Shaping a nanobody against a Burkholderia GAF domain-containing protein

A tyrosine sits on a strand of this target, a GAF domain-containing protein from Burkholderia, with arginines and an acidic loop nearby. Our starting binder, a 118-residue nanobody, is modelled with a phenylalanine from each of two loops, CDR1 and CDR3, against that tyrosine. Every structure and binding effect described here is computed rather than measured.

Target sequence: MRAGRFTDTHTAAYVAAHPHRDEVEILRAMVERTIVACAVASFLGAGHVVRLHDGQRWATPLTSRLDVIMAPLMATGEETLYVRSRDGEGCVGAIRFIYGDRGWNVLGEYDDELTPLLAGALALAASLRQLMSAYFS

Starting nanobody: EVQLVESGGGLVQPGGSLRLSCAASGFFFHFYTMSWVRQAPGKGLEWIGRIDIGGNTDYNPSLKSLVTISRDNSKNTLYLQMNSLRAEDTATYYCARHDFETYAMDYWGQGTTVTVSS

In silico complex, binder last:
């Protein structure tokens, strides 16, 4: 993942596919997608592979590509990303993504093993939450 | 660390019923598919069934009429209900967590022993 880049072409496609959402909802989705992209990029940067589950079915295959995750992202209000070690250790852990929360909290429950890899995404989420809270207060 | 602890085993009479529990810790239980497996003395492992994250169950066809698997995600607990027990159901019963990709059972409990005898 390139440093400082969390926007993807699939966010633009998401916005285009939802032309009737109000601007606050679109902005929230863009913020949430940026935070998710940061988290996913951190897992991939550690040499892991990931797979997204939408609560009903697998939304992606197991992949090392950020764009494969981001393309179907936000099909449901809650999704789970599973993280697997490429080096054969098996499952590293999973994290719940929760969308549409008033508090701008997209990073939900996650297995403790993921904590070292989530520092950047958690910091980004905290910064964006504070900014968005001030903007819409 | 991932831990699975089975309980509820013991001595039961033929025709009886028993509910086994498996307490999970060290991971978020509701993210994972879980199975029950048993091993009779001197025999190999026999898969009983599994329950996925949506609560859908799949059973060994030879045991389907005798067992029910359920989960309580709020208590991080997996259950095995067994009915109409016979001596051949004497075994050590294990719960196991599945790897989400390969479905291999990556973590196992220590087991709980059920003895069916009059």
């Amino acid at each position: 993942m390139r440093a400082g880049r969390f926007t993807d072409t699939h966010t633009a496609a998401y916005v285009a596919a939802h032309p009737h959402r109000d601007e606050v909802e679109i902005l929230r989705a863009m913020v949430e997608r940026t935070i998710v992209a940061c988290a996913v990029a951190s897992f991939l940067g550690a040499g892991h592979v990931v797979r997204l589950h939408d609560g009903q079915r697998w939304a992606t295959p197991l992949t090392s590509r950020l764009d494969v995750i981001m393309a179907p992202l936000m099909a449901t209000g809650e999704e789970t990303l599973y993280v697997r070690s490429r080096d054969g250790e098996g499952c590293v852990g999973a994290i719940r993504f929760i969308y549409g929360d008033r508090g701008w909290n997209v990073l939900g429950e996650y297995d403790d093993e993921l904590t070292p890899l989530l520092a950047g995404a958690l910091a980004l989420a905290a910064s964006l939450r504070q900014l968005m809270s001030a903007y819409f207060s | 660390e991932v831990q699975l602890v089975e309980s509820g085993g013991g001595l039961v009479q033929p025709g009886g019923s028993l509910r086994l529990s498996c307490a999970a810790s060290g991971f978020f239980f509701h993210f994972y598919t879980m199975s029950w497996v048993r091993q009779a003395p001197g025999k190999g492992l026999e898969w009983i069934g599994r329950i996925d994250i949506g609560g859908n169950t799949d059973y060994n066809p030879s045991l389907k009429s005798l067992v029910t698997i359920s989960r309580d995600n709020s208590k991080n607990t997996l259950y095995l209900q067994m009915n109409s027990l016979r001596a051949e159901d004497t075994a050590t019963y294990y719960c196991a967590r599945h790897d989400f990709e390969t479905y291999a059972m990556d973590y196992w409990g220590q087991g709980t022993t059920v003895t069916v005898s009059s």

Numbering runs sequentially along each chain, with no antibody scheme, making the tyrosine target Y82. Each variant is built from and compared with the reference, the best design so far.

Problem: In the binder's CDR2, I53 grazes target H53 and Y82, while T57 has no lasting contact. How would I53F with T57L change the interaction?

Solution: It likely wouldn't change it much, so the reference stays. F53 rests against target H53 and Y82, L57 remains unengaged, and binder F31 trades packing against Y82 for target Y110. The gains and the loss may cancel.

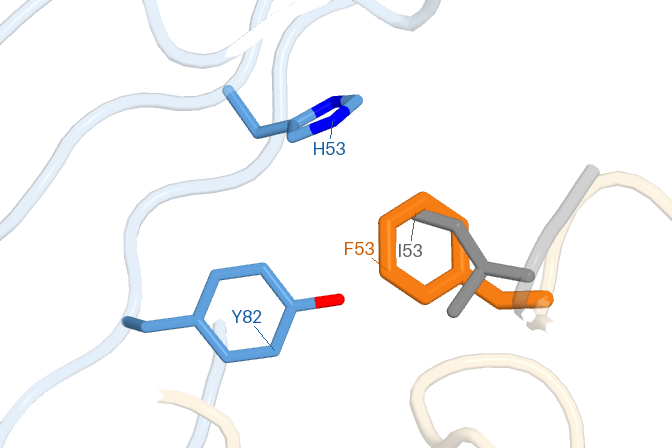
I53F beside target H53 and Y82, with the old side chain gray, the new one orange and target residues blue. In every panel, a dashed line is a polar contact in that particular model; the text counts only contacts that most of the models share.

Problem: Binder F31, in CDR1, nestles among target T80, Y82, A94, I95, R96 and E109, and its backbone hydrogen-bonds to Y82. Should F31Y be avoided?

Solution: Yes, predicted binding drops. The variant has no reliable pose, but the added hydroxyl may be hard to fit into a snug site.

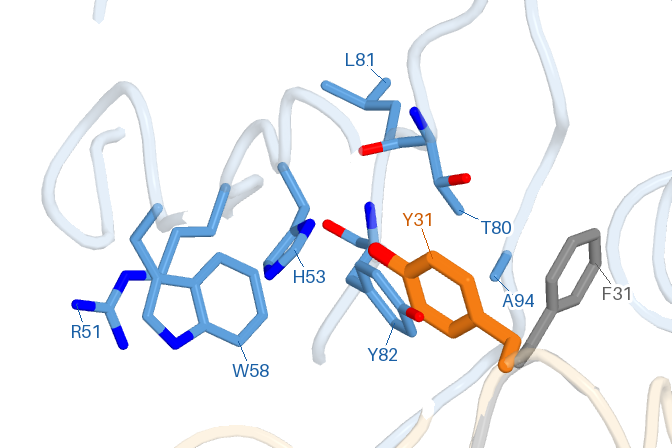
F31Y laid onto the reference pose, near target T80, Y82 and A94.

Problem: Binder D99, in CDR3, forms a salt bridge with target R84 and a hydrogen bond to the backbone of target C91. What does D99W mean for target engagement?

Solution: Engagement is predicted to weaken. The new contacts are uncertain, but tryptophan cannot supply the negative charge that pairs with R84.

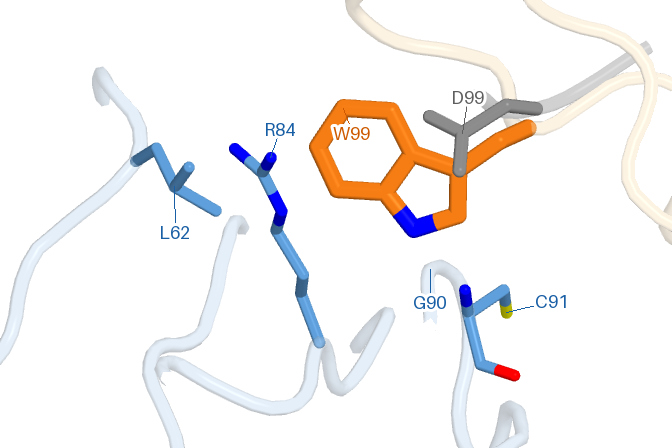
D99W with target L62, R84, G90 and C91.

Problem: D99Y replaces the same salt-bridging aspartate with tyrosine. Is this a neutral change for binding?

Solution: No, it is predicted to be detrimental, and no dependable pose emerges. Tyrosine can hydrogen-bond, so the result suggests that aspartate's charge or compact size matters.

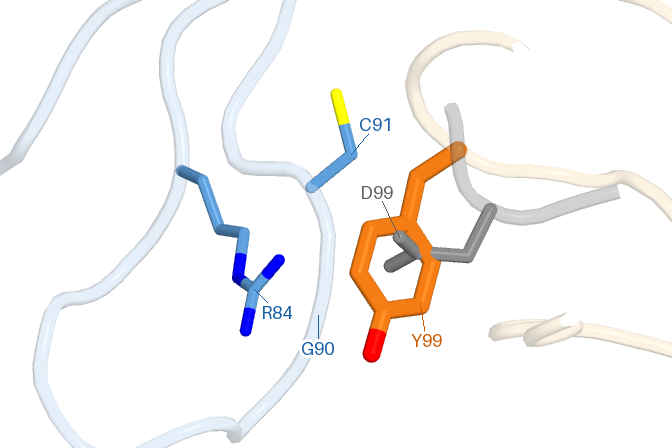
D99Y with target R84, G90 and C91.

Problem: Binder F31 lays its ring against target strand residues, with R96 and E109 alongside. How would F31E change the interaction?

Solution: It would be expected to weaken it. The geometry is unresolved, but partly burying a charge near target E109 could cost more than any attraction to R96 repays.

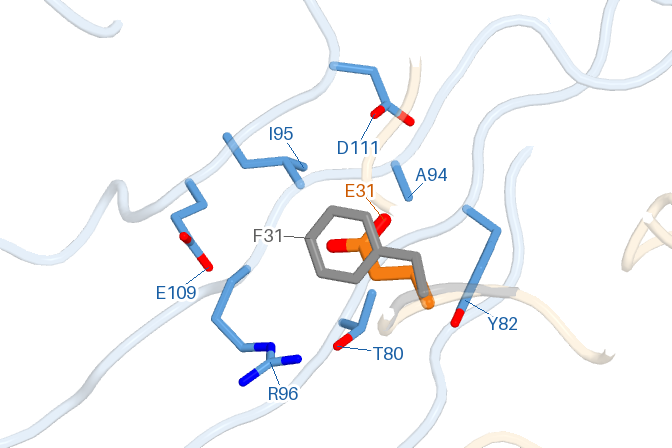
F31E laid onto the reference pose, near target Y82, R96 and E109.

Problem: Binder F100, in CDR3, lies against target R51, W58, L62, Y82, V83, R84 and C91. Should F100W be avoided?

Solution: Yes, computed binding falls. Without a trustworthy pose, one can only infer that the larger ring system crowds this patch.

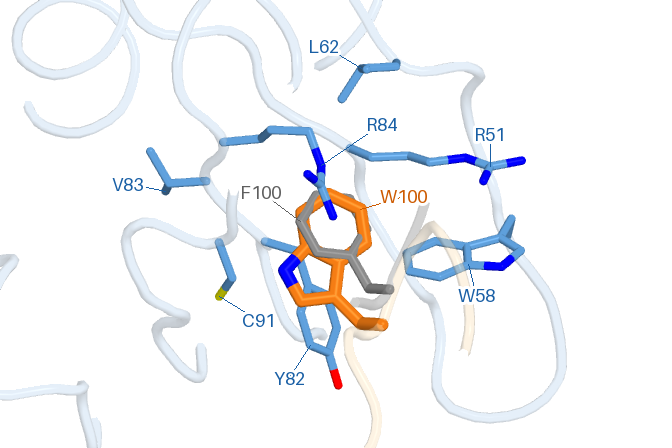
F100W among target W58, L62, Y82 and R84.

Problem: Binder F28, in CDR1, leans on target loop residues E109, Y110 and D111, its backbone hydrogen-bonding to D111. Binder E101, in CDR3, forms a salt bridge with target R51 and touches L62 and R84. What follows for engagement from F28V with E101I?

Solution: The prediction is weaker engagement, with no clear pose. Isoleucine cannot keep the salt bridge, though this pair alone cannot show which mutation is responsible.

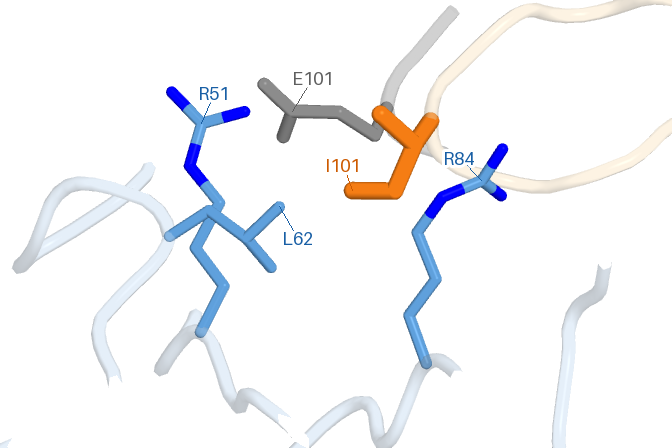
E101I with target R51, L62 and R84.

Problem: Binder H30, in CDR1, hydrogen-bonds to target E109. Is H30N neutral as far as binding goes?

Solution: Yes, it is predicted to be about neutral, and H30 stays. Asparagine could also donate a hydrogen bond, but the pose is too uncertain to confirm one.

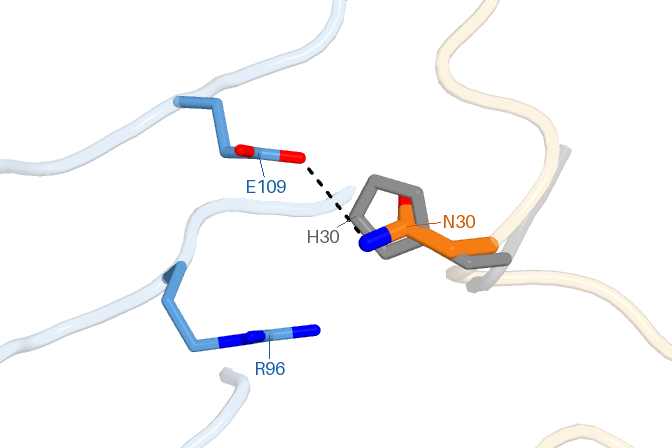
H30N with target R96 and E109.

Problem: Binder F28 lies along the target loop from E109 to D111. How would F28V alone change the interaction?

Solution: It is predicted to strengthen it greatly, and this variant becomes the reference. V28 keeps the same partners and the backbone hydrogen bond to D111, so the contacts do not explain the gain. Perhaps a compact, branched side chain settles CDR1 more comfortably. The result also points to E101I as the liability in the earlier pair.

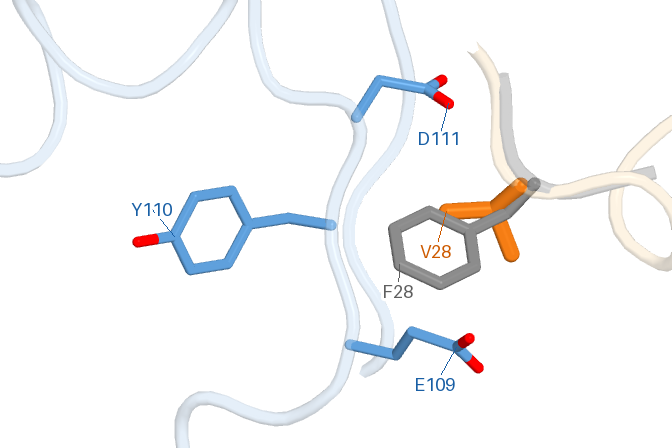
F28V against target E109, Y110 and D111.

Problem: Binder F31 occupies the patch around target A94 and I95, and binder E101 pairs with target R51. Should F31L with E101Y be avoided?

Solution: Yes, predicted binding drops sharply, and the binder cannot be placed reliably. Losing the flat ring at 31, the charge at 101, or both could be the cause.

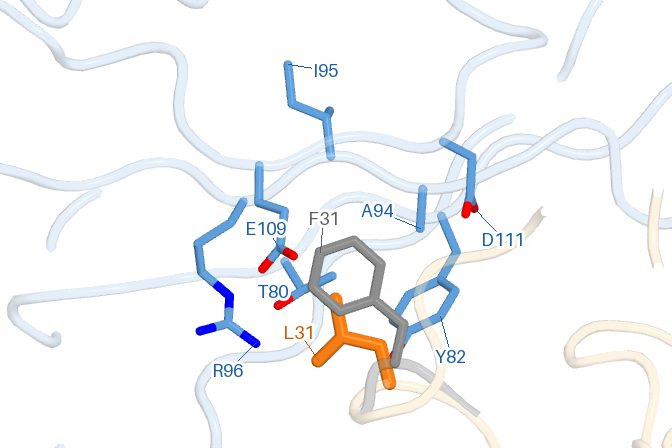
F31L laid onto the reference pose, near target Y82, A94, I95 and R96.

Problem: Binder V28 contacts the target's acidic loop, while binder I53 brushes target H53 and Y82. What is the consequence of V28F with I53P for engagement?

Solution: Much weaker engagement is predicted. F28 keeps the loop contacts, P53 has no persistent partner, and binder F31 loses its packing against target Y82. Undoing the valine is a plausible cause, though proline may contribute.

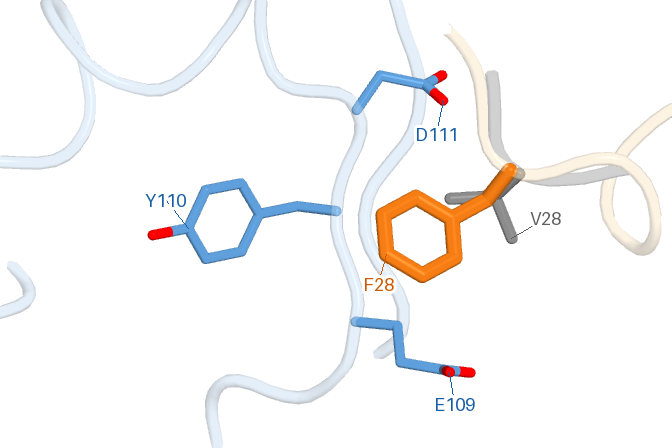
V28F against target E109, Y110 and D111.

Problem: In the reference's CDR3, F100 touches target W58, L62, Y82, V83, R84 and C91, while D106 only skims C91. Is F100P with D106K a neutral change?

Solution: No, it is predicted to be beneficial, and both mutations join the reference. P100 keeps just target Y82 and C91, K106 lightly meets target G88, E89 and G90, and binder E101 gains packing against target R51. Proline may stiffen CDR3, and lysine may suit the acidic E89 better than aspartate does, but their effects are not separated.

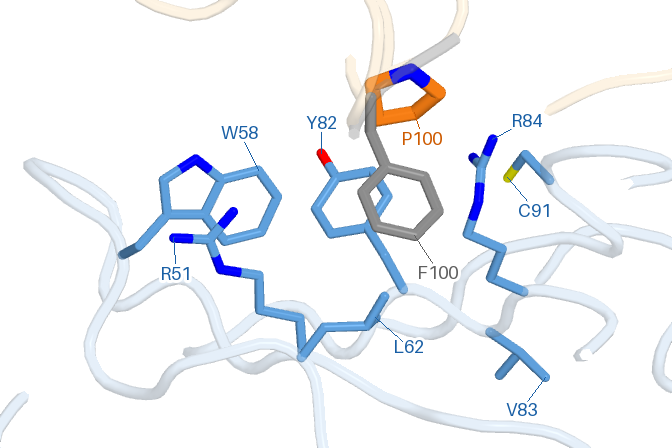
F100P among target W58, Y82, R84 and C91.

Problem: Binder D99 forms a salt bridge with target R84, and binder E101 forms one with R51 while lying against both arginines. How would D99Y with E101W change the interaction?

Solution: It is predicted to weaken it severely. Y99 sits against target E89 and G90, W101 meets target L62, R84 and C91, and binder P100 reaches target W58. The new packing apparently cannot make up for the lost salt bridges.

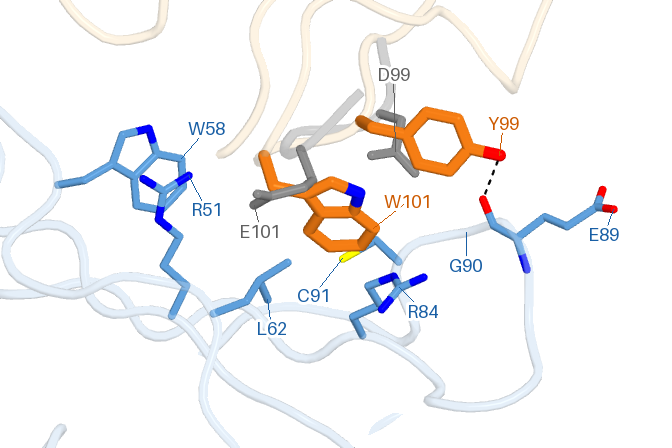
D99Y and E101W near target R51, L62, R84 and E89.

Problem: Binder F29, in CDR1, makes no lasting target contact, and binder I53 still grazes target H53 and Y82. Should F29V with I53P be avoided?

Solution: No, the pair boosts predicted binding and is carried forward. V29 stays off the target and P53 just brushes Y82. Elsewhere, binder G26 gains a backbone-to-backbone hydrogen bond with target D112, and binder F27 settles against target D111. Packing is lost between binder V28 and D111, and between binder E101 and target R51. The benefit looks indirect, perhaps a repositioning of CDR1. Neither mutation can take sole credit, and I53P has already appeared in a losing pair.

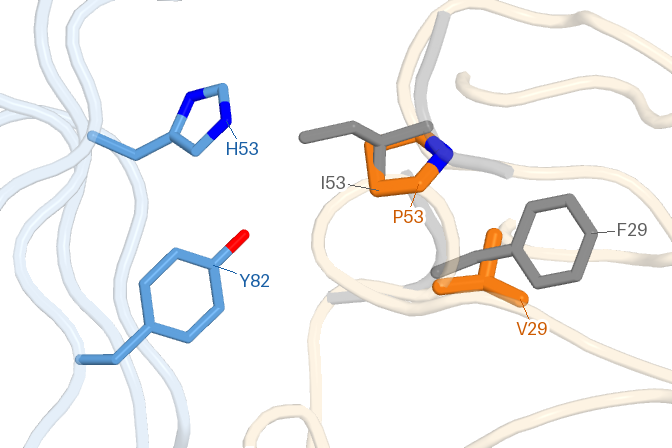
I53P and F29V, with target H53 and Y82.

Problem: Binder Y32, in CDR1, touches target C91 and D111 and hydrogen-bonds to D111. What does Y32D do to engagement?

Solution: Engagement is predicted to be far weaker. No convincing pose results, but aspartate removes the ring and its hydrogen-bond donor, and its charge probably repels D111.

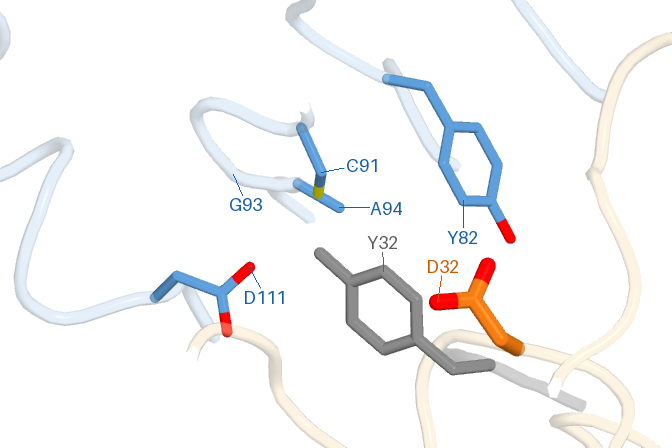
Y32D near target Y82, C91 and D111.

Problem: Binder P100 rests on target Y82 and C91, and binder K106 now hydrogen-bonds to the backbone of target E89. Is reverting both, with P100F and K106D, neutral?

Solution: No, the computed effect is detrimental, so the reference stands. F100 regains its broad footprint, including target W58, L62 and R84, while D106 has no stable contact. This again favors the proline and lysine together, and suggests that touching more of the target need not help.

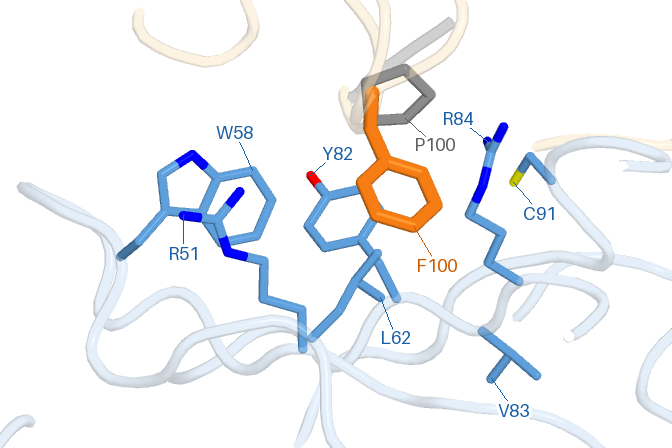
P100F among target W58, L62, Y82 and R84.

The best design overall carries F28V, F29V, I53P, F100P and D106K. It is predicted to bind far better than the starting nanobody, and its interface is modelled with confidence.

Final nanobody: EVQLVESGGGLVQPGGSLRLSCAASGFVVHFYTMSWVRQAPGKGLEWIGRIDPGGNTDYNPSLKSLVTISRDNSKNTLYLQMNSLRAEDTATYYCARHDPETYAMKYWGQGTTVTVSS

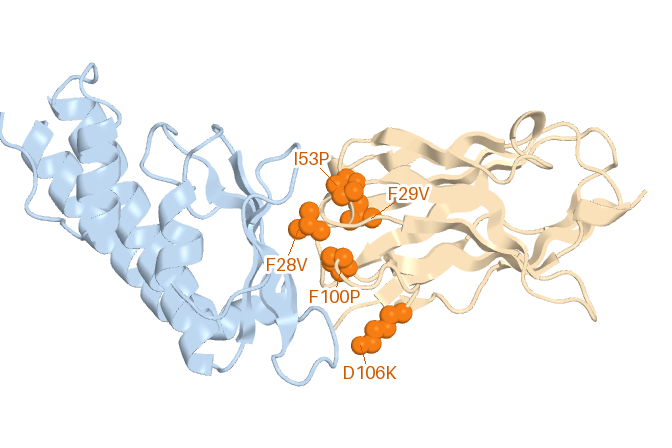
The final complex, with the target pale blue, the binder pale orange and side chains that differ from the start as orange spheres.

The predictions favor a binder whose CDR1 follows the target from E109 to D112, with backbone hydrogen bonds from binder positions 26 and 28 and packing from F27. They prefer valine to phenylalanine at 28, accept histidine or asparagine at 30, and favor phenylalanine at 31 against the target's strands and tyrosine at 32 facing target D111.

In CDR3, they favor acidic side chains at 99 and 101 to pair with target R84 and R51, and proline at 100 together with lysine at 106. Binder V29 and P53 are also favored as a pair, despite little direct contact. The changes they discourage are trading those acids for bulky uncharged residues, enlarging position 100 to tryptophan, putting tyrosine at 31, and placing a negative charge at 31 or 32 beside the target's acidic loop.